# Reading the interface between a minibinder and a YbaB/EbfC protein

The starting design is a 77-residue minibinder with three helices, modelled against a YbaB/EbfC DNA-binding family protein from Anaerosporobacter.

Target sequence: MSKSIEGIIDKATISFQMIHEVNTAIERLCAETKDSEDMNISVEDECLNVKIKVGVNSAYTQIAMSELYVKVMNSETDDCYEKIVEIIGEGINQNIMEYANYAK

Starting design: QLFWDFSEREFREALREVVEESGIGDEIEDEEELVEYFMRVFQRLADRNGEEASPKRIRKIARLHVKLVNVLDEKEN

This is the structural model for those sequences.
């Protein structure tokens, strides 16, 4: 399917800017949690890695950076930082739910 | 980092330069052709900043941008 050149230039510019906004938000999250014993956020192997300590247990989620960009791009939320926090929370929540089901 | 620290103006200008140099009409029909144009854009930007970038990394970034352009196309419809 063909795409107009001017449409591509406009959309690529939007995508480029959104990628920078996501990267900036992740840098903020990493800086805010740098010294935390309860939460660790890092980007390794092109994945966002989040570990959170809940009492004596730990919960973990891993999200490919390319998937993160797509999820933010598809979001109806204007706040990139808040959307990333939501995505992380959903991933952590899912892993906690899976543990609870197995422990029964 | 996955991306160089370029401004959106620099990116847009480089993309226009690649399009003009290629002699493309008003439309692109082939997604792989679009990937190749983005690869040329990112190579050009890396060269201007004196940065080394592997062809593999440049291809990954180019494919990411094509993927995101397609996401925006789908949202328009």
């Amino acid at each position: 399917m063909s795409k107009s050149i001017e449409g591509i230039i406009d959309k690529a510019t939007i995508s480029f800017q959104m990628i920078h906004e996501v990267n900036t938000a992740i840098e903020r999250l990493c800086a805010e949690t740098k010294d935390s014993e309860d939460m660790n956020i890092s980007v390794e192997d092109e994945c966002l890695n989040v570990k959170i300590k809940v009492g004596v247990n730990s919960a973990y989620t891993q999200i490919a950076m390319s998937e993160l960009y797509v999820k933010v791009m598809n979001s109806e939320t204007d706040d990139c930082y808040e959307k990333i926090v939501e995505i992380i929370g959903e991933g952590i929540n899912q892993n906690i739910m899976e543990y609870a089901n197995y422990a029964k | 980092q996955l991306f160089w620290d370029f401004s959106e103006r620099e990116f847009r200008e480089a993309l226009r330069e690649v399009v003009e140099e290629s002699g493309i009409g008003d439309e692109i029909e082939d997604e792989e052709e679009l990937v190749e144009y983005f690869m040329r854009v990112f190579q050009r930007l890396a060269d201007r900043n004196g940065e080394e970038a592997s062809p593999k990394r440049i291809r990954k970034i180019a494919r990411l941008h094509v993927k995101l352009v397609n996401v925006l196309d789908e949202k328009e419809n």

The binder's first and second helices lie along the target's N-terminal helix, and the loop between them forms backbone hydrogen bonds with target K3 and I5. The third helix spans target K11 to I19 and a second target helix around S66 to M73.

All structures and effects here come from computation, with no experimental measurement. Each trial alters the template, meaning the best design so far. Substitutions are always in the binder.

## Trial 1: F38W and D73E

F38 rests against target A12, and D73 forms salt bridges with target K3 and K11. What happens when both grow larger?

Prediction: The pair is strongly disfavored by the calculation. W38 still touches A12, but E73 loses the K11 salt bridge, and binder F3 leaves target I19 and Y69. Either substitution could be responsible.

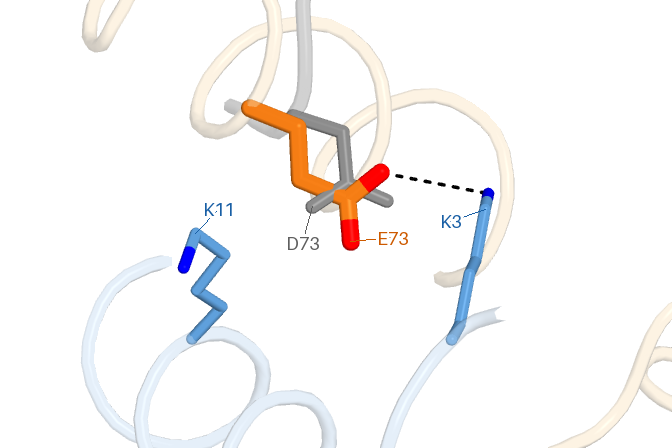
D73E beside target K3 and K11, with the old side chain in gray, the new one in orange and target residues in blue. The close-ups each come from a single predicted structure, whose polar contacts are dashed; the discussion ignores those that don't recur across predictions.

## Trial 2: K60R

K60, in the third helix, forms a salt bridge with target E46. Does the choice of basic residue matter?

Prediction: The calculation is indifferent, and the template keeps lysine. R60 makes the same bridge, so either positive side chain seems to serve.

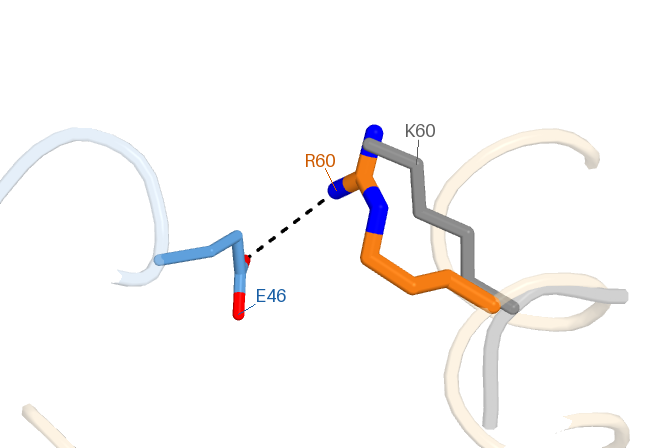
K60R with target E46.

## Trial 3: H65M

H65, also in the third helix, touches target I19. How does a flexible, nonpolar side chain compare?

Prediction: H65M is predicted to stabilize the complex and enters the template. The methionine contacts target A12 and F16 instead, and probably suits this hydrophobic face better than a polar ring does.

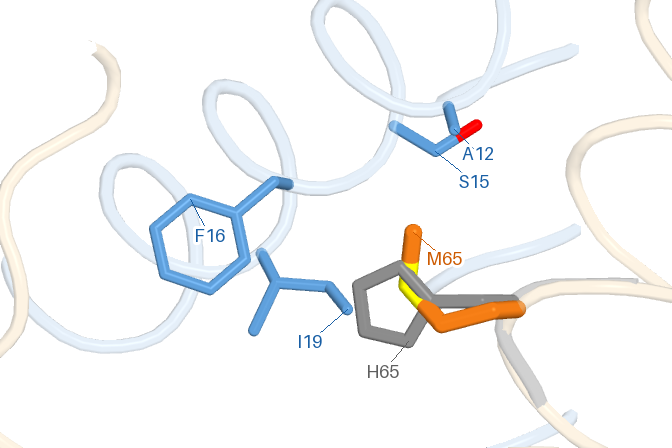
H65M with target A12, S15, F16 and I19.

## Trial 4: I24M and F42I

Loop residue I24 lies against target I5, while second-helix F42 now touches target F16. What follows from exchanging these for other hydrophobic residues?

Prediction: The calculation disfavors the pair. M24 stays on I5, but I42 has no steady target contact, and hydrogen bonds to target H20 and K3 disappear elsewhere. The shorter reach at 42 may contribute, though it is not tested alone.

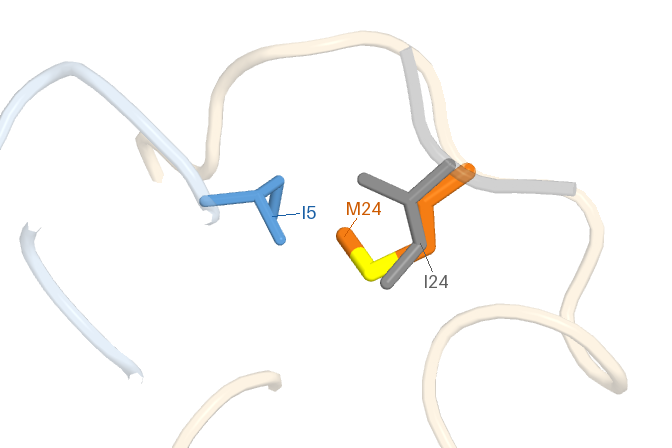
I24M with target I5.

## Trial 5: F11M and L64Y

F11, in the first helix, covers target A12, T13 and F16, and third-helix L64 meets target S66 and Y69. What if one position gives up a ring and the other gains one?

Prediction: Together they are predicted to destabilize the complex. M11 retains only F16, and Y64 only S66. Thinner packing at either site could explain this.

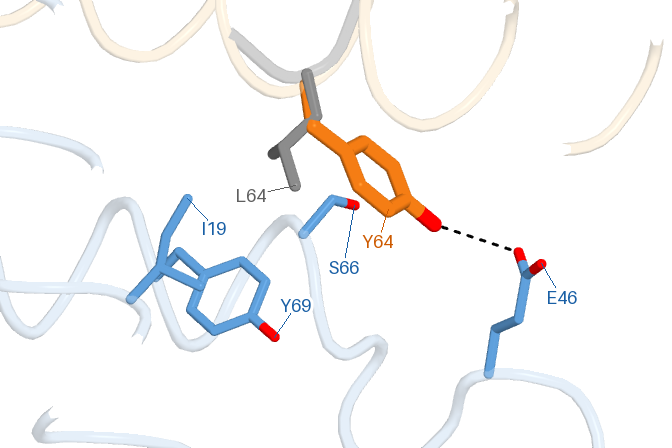
L64Y with target I19, E46, S66 and Y69.

## Trial 6: V71I and K75R

Near the binder's C-terminus, V71 touches target M73, and K75 hydrogen-bonds to that residue's backbone. Do slightly larger side chains make a difference?

Prediction: The pair is favored by the calculation, and both are carried forward. I71 adds contact with target N74, while R75 keeps the hydrogen bond and gains a salt bridge with target E76. Extra reach may help at either position.

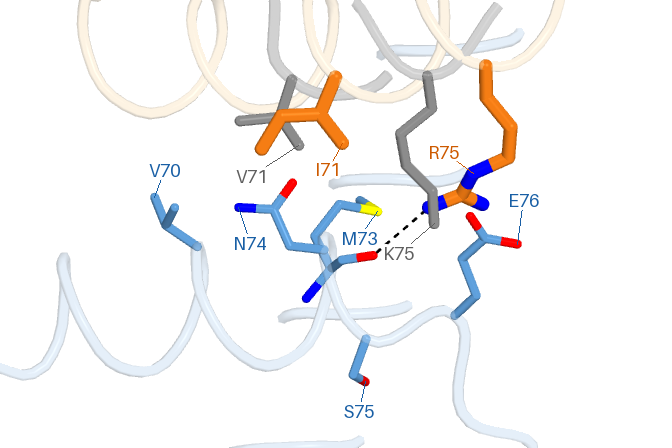
V71I and K75R with target V70, M73, N74, S75 and E76.

## Trial 7: E27R

Loop residue E27 hydrogen-bonds to target S2 and touches target K3. What does reversing its charge do?

Prediction: Computed stability is about the same, so E27 stays. R27 bonds to both the side chain and backbone of S2 and reaches target S4, but these additions bring no clear benefit.

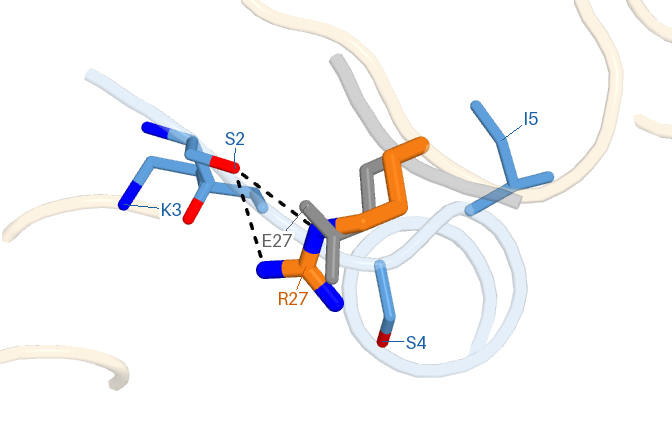
E27R with target S2, K3, S4 and I5.

## Trial 8: R16Y

In the current template, first-helix R16 forms a salt bridge with target E6. How does an uncharged aromatic residue fare here?

Prediction: R16Y is predicted to stabilize the complex and joins the template. The ring lies against target I9, and binder E8 gains contacts with target F16 and Q17. Covering the nonpolar I9 plausibly outweighs the lost salt bridge.

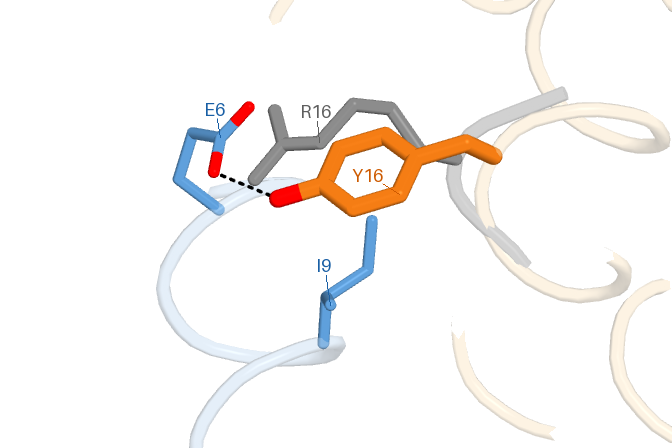
R16Y with target E6 and I9.

## Trial 9: D30T

D30 sits in a loop without steady target contact. Does removing its charge register?

Prediction: The calculation finds little difference, and D30 remains. T30 makes no lasting contact either, as expected for a position outside the interface.

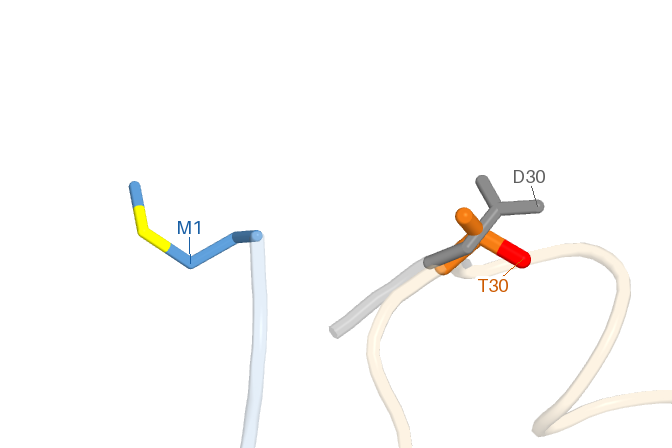
D30T with target M1.

## Trial 10: Y16F

Y16 leans on target I9. What role does its hydroxyl play?

Prediction: The substitution is computed to be neutral, and tyrosine stays. Phenylalanine keeps the I9 contact, suggesting that the ring does the work.

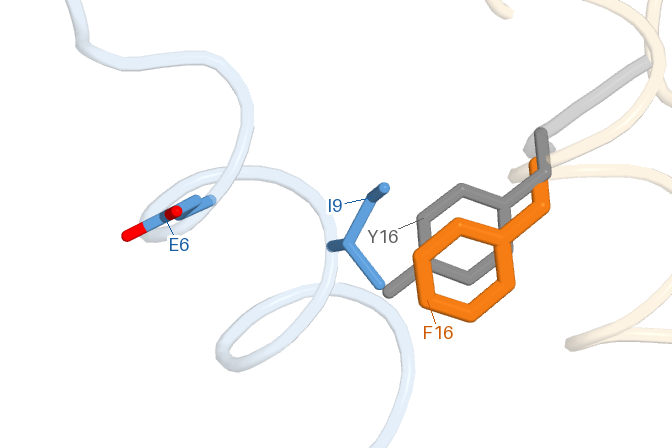
Y16F with target E6 and I9.

## Trial 11: N70P and I71V

In the third helix, N70 hydrogen-bonds to target K3, and I71 touches target M73 and N74. What comes of a proline next to a return to valine?

Prediction: The pair is predicted to destabilize the complex severely. P70 loses the hydrogen bond, and V71 only grazes N74. Proline lacks a backbone NH and may distort the helix, but its share cannot be separated from valine's.

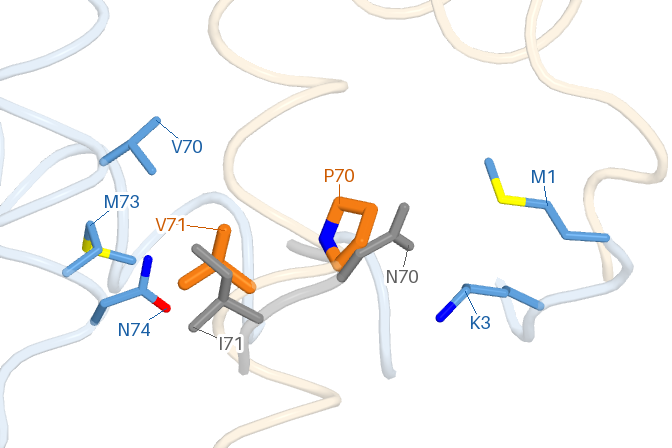
N70P and I71V with target M1, K3, V70, M73 and N74.

## Trial 12: L68N

Third-helix L68 sits among target S15, M18, I19, V70 and M73. How does a polar residue of similar size compare?

Prediction: L68N is disfavored by the calculation. Asparagine hydrogen-bonds to S15 and still touches M73, but loses M18, I19 and V70. The new bond apparently cannot replace that nonpolar packing.

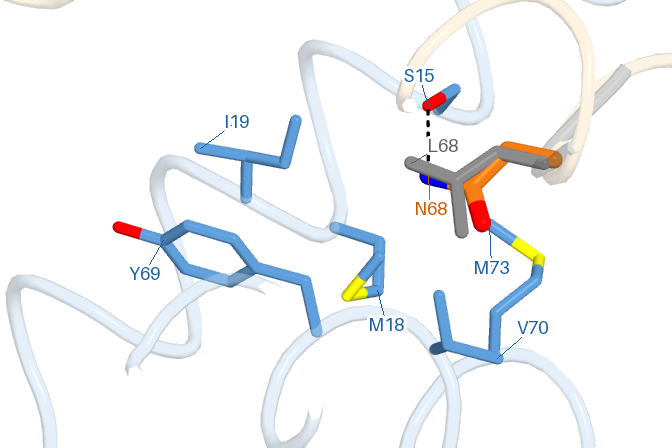
L68N with target S15, M18, I19, Y69, V70 and M73.

## Trial 13: R57S

R57, in the third helix, forms a salt bridge with target E46. What does a short, neutral side chain change?

Prediction: Modelled stability hardly moves, and R57 is retained. S57 has no steady target contact, but binder K60 takes up the bridge to E46, which may compensate.

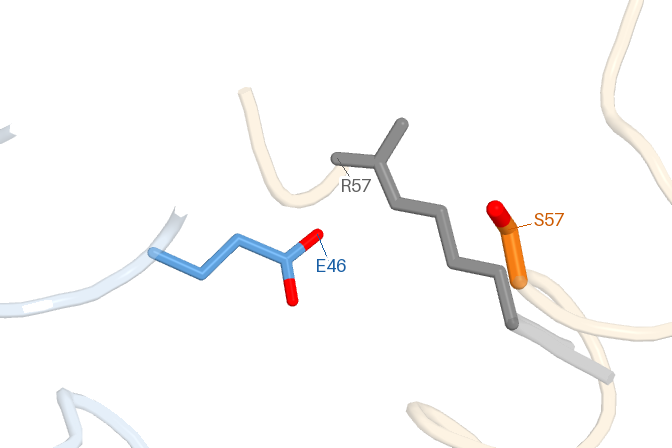
R57S with target E46.

## Trial 14: L68I and R75K

L68 lies between the two target helices, while R75 engages the backbone of target M73 and the charge of target E76. What do two chemically conservative substitutions do?

Prediction: The calculation strongly disfavors the pair. I68 holds only target S15 and M73, and K75 loses the E76 bridge while bonding to the backbone of target M73 and S75. This trial alone cannot apportion the cost.

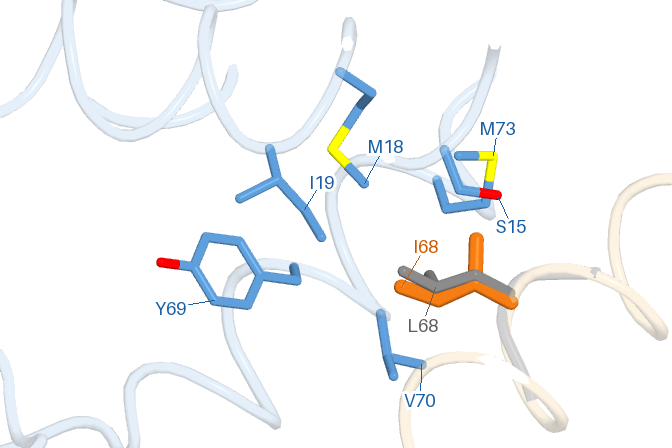
L68I with target S15, M18, I19, Y69, V70 and M73.

## Trial 15: I71M

I71 contacts target M73 and N74. How does an unbranched side chain sit here?

Prediction: I71M is predicted to destabilize the complex. Methionine trades N74 for target V70, and binder R75 loses its bridge to target E76. Isoleucine may position the end of the helix better.

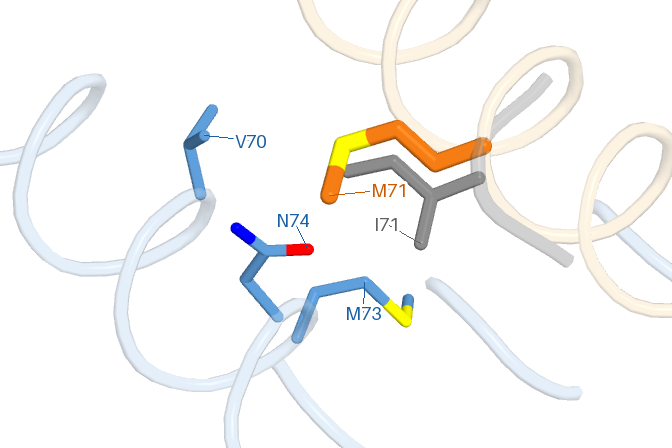
I71M with target V70, M73 and N74.

## Trial 16: L68I

L68 touches target S15, M18, I19, V70 and M73. What does moving its branch point do, with nothing else changed?

Prediction: L68I alone is heavily disfavored by the calculation, enough that it could account for trial 14. Isoleucine misses M18 and V70, and binder V69 leaves target A12. Branching next to the backbone probably fits this site poorly, so shape matters as well as hydrophobicity.

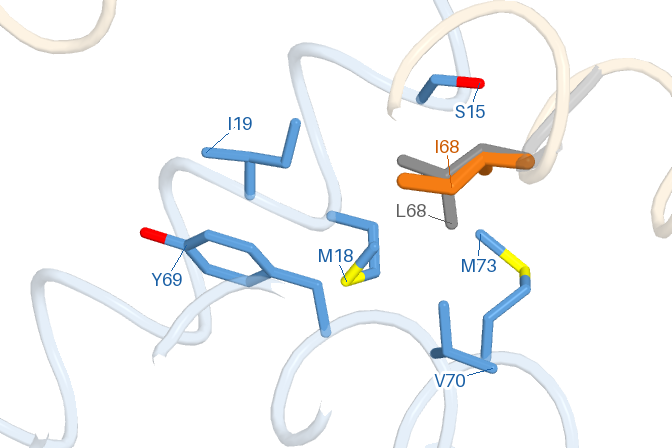
L68I with target S15, M18, I19, Y69, V70 and M73.

## Trial 17: L64F

L64 meets target S66 and Y69. What is the effect of a phenyl ring here?

Prediction: The ring is predicted to destabilize the complex. F64 adds contact with target V70, but binder L68 loses it, and binder W4 loses a backbone hydrogen bond to target H20. A bulky ring may displace its neighbors, which would also fit the tyrosine in trial 5.

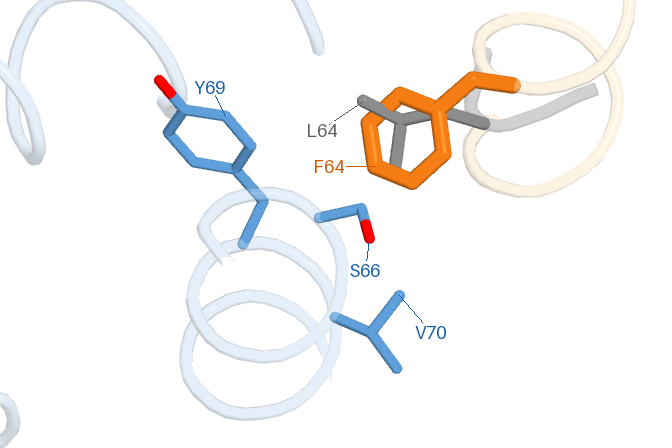
L64F with target S66, Y69 and V70.

## Trial 18: D73S

D73 pairs with target K3 and K11. How does a small, uncharged residue do between these lysines?

Prediction: The calculation disfavors D73S. Serine touches K11 but forms neither salt bridge, and binder R75 loses its bridge to target E76. Since glutamate also gives up a bridge in trial 1, aspartate's charge and length both seem suited to this spot.

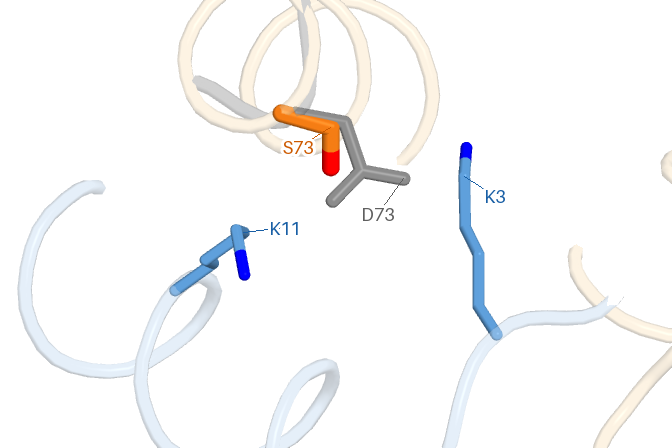
D73S with target K3 and K11.

## Trial 19: E27R and E29D

Loop residues E27 and E29 both contact target S2, and E27 also touches target K3. What happens when one reverses charge and the other shortens?

Prediction: The pair leaves computed stability essentially unchanged and is not adopted. R27 and D29 both hydrogen-bond to S2. As in trial 7, extra polar contacts at the target's N-terminal tail seem to add little.

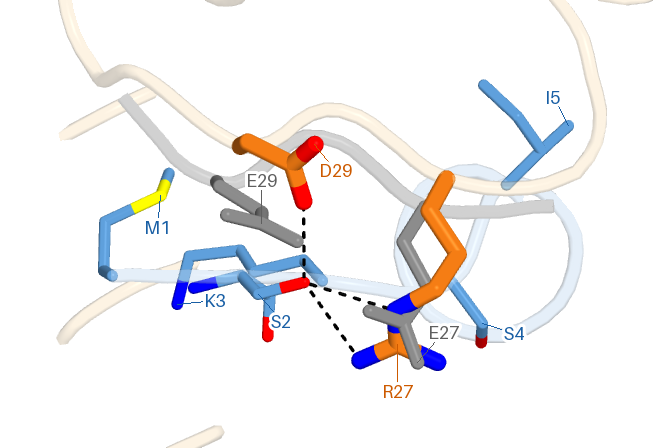
E27R and E29D with target M1, S2, K3, S4 and I5.

## The resulting design

The best design is the template from trial 8, carrying R16Y, H65M, V71I and K75R. The calculation favors it over the start by a large margin and models its interface confidently.

Final design: QLFWDFSEREFREALYEVVEESGIGDEIEDEEELVEYFMRVFQRLADRNGEEASPKRIRKIARLMVKLVNILDEREN

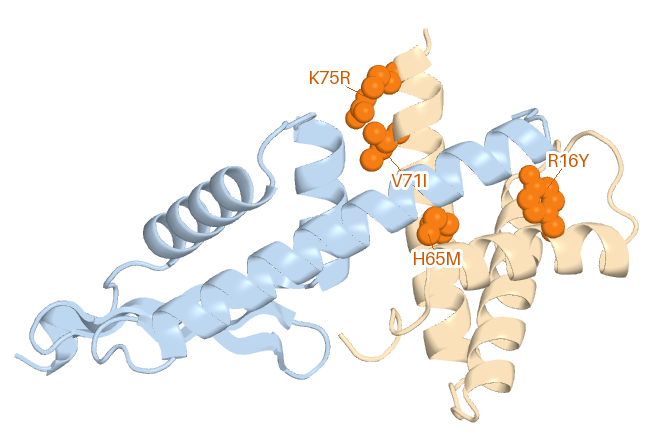
The whole final complex, with the target in pale blue, the binder in pale orange and side chains that differ from the start as orange spheres.

## What this target wants from a binder

The predictions favor well-fitted nonpolar side chains along the target's N-terminal helix. Binder position 68 prefers leucine, which reaches target M18 and I19 on one helix and V70 and M73 on the other. Methionine suits position 65, near target A12, and tyrosine or phenylalanine suits position 16, over target I9. Leucine is preferred at 64. Binder F11, I24 and F38 also line the interface, though each is changed only alongside another residue.

Around this core, the predictions favor aspartate at 73, between target K3 and K11, and isoleucine at 71 together with arginine at 75, facing target M73, N74 and E76. Binder positions 27, 29, 30, 57 and 60 tolerate the substitutions tried.

The calculations argue against asparagine or isoleucine at 68, aromatic bulk at 64, methionine at 71, loss of the charge at 73 and, less certainly, proline at 70. New contacts alone do not guarantee better predicted binding, especially when they displace existing ones.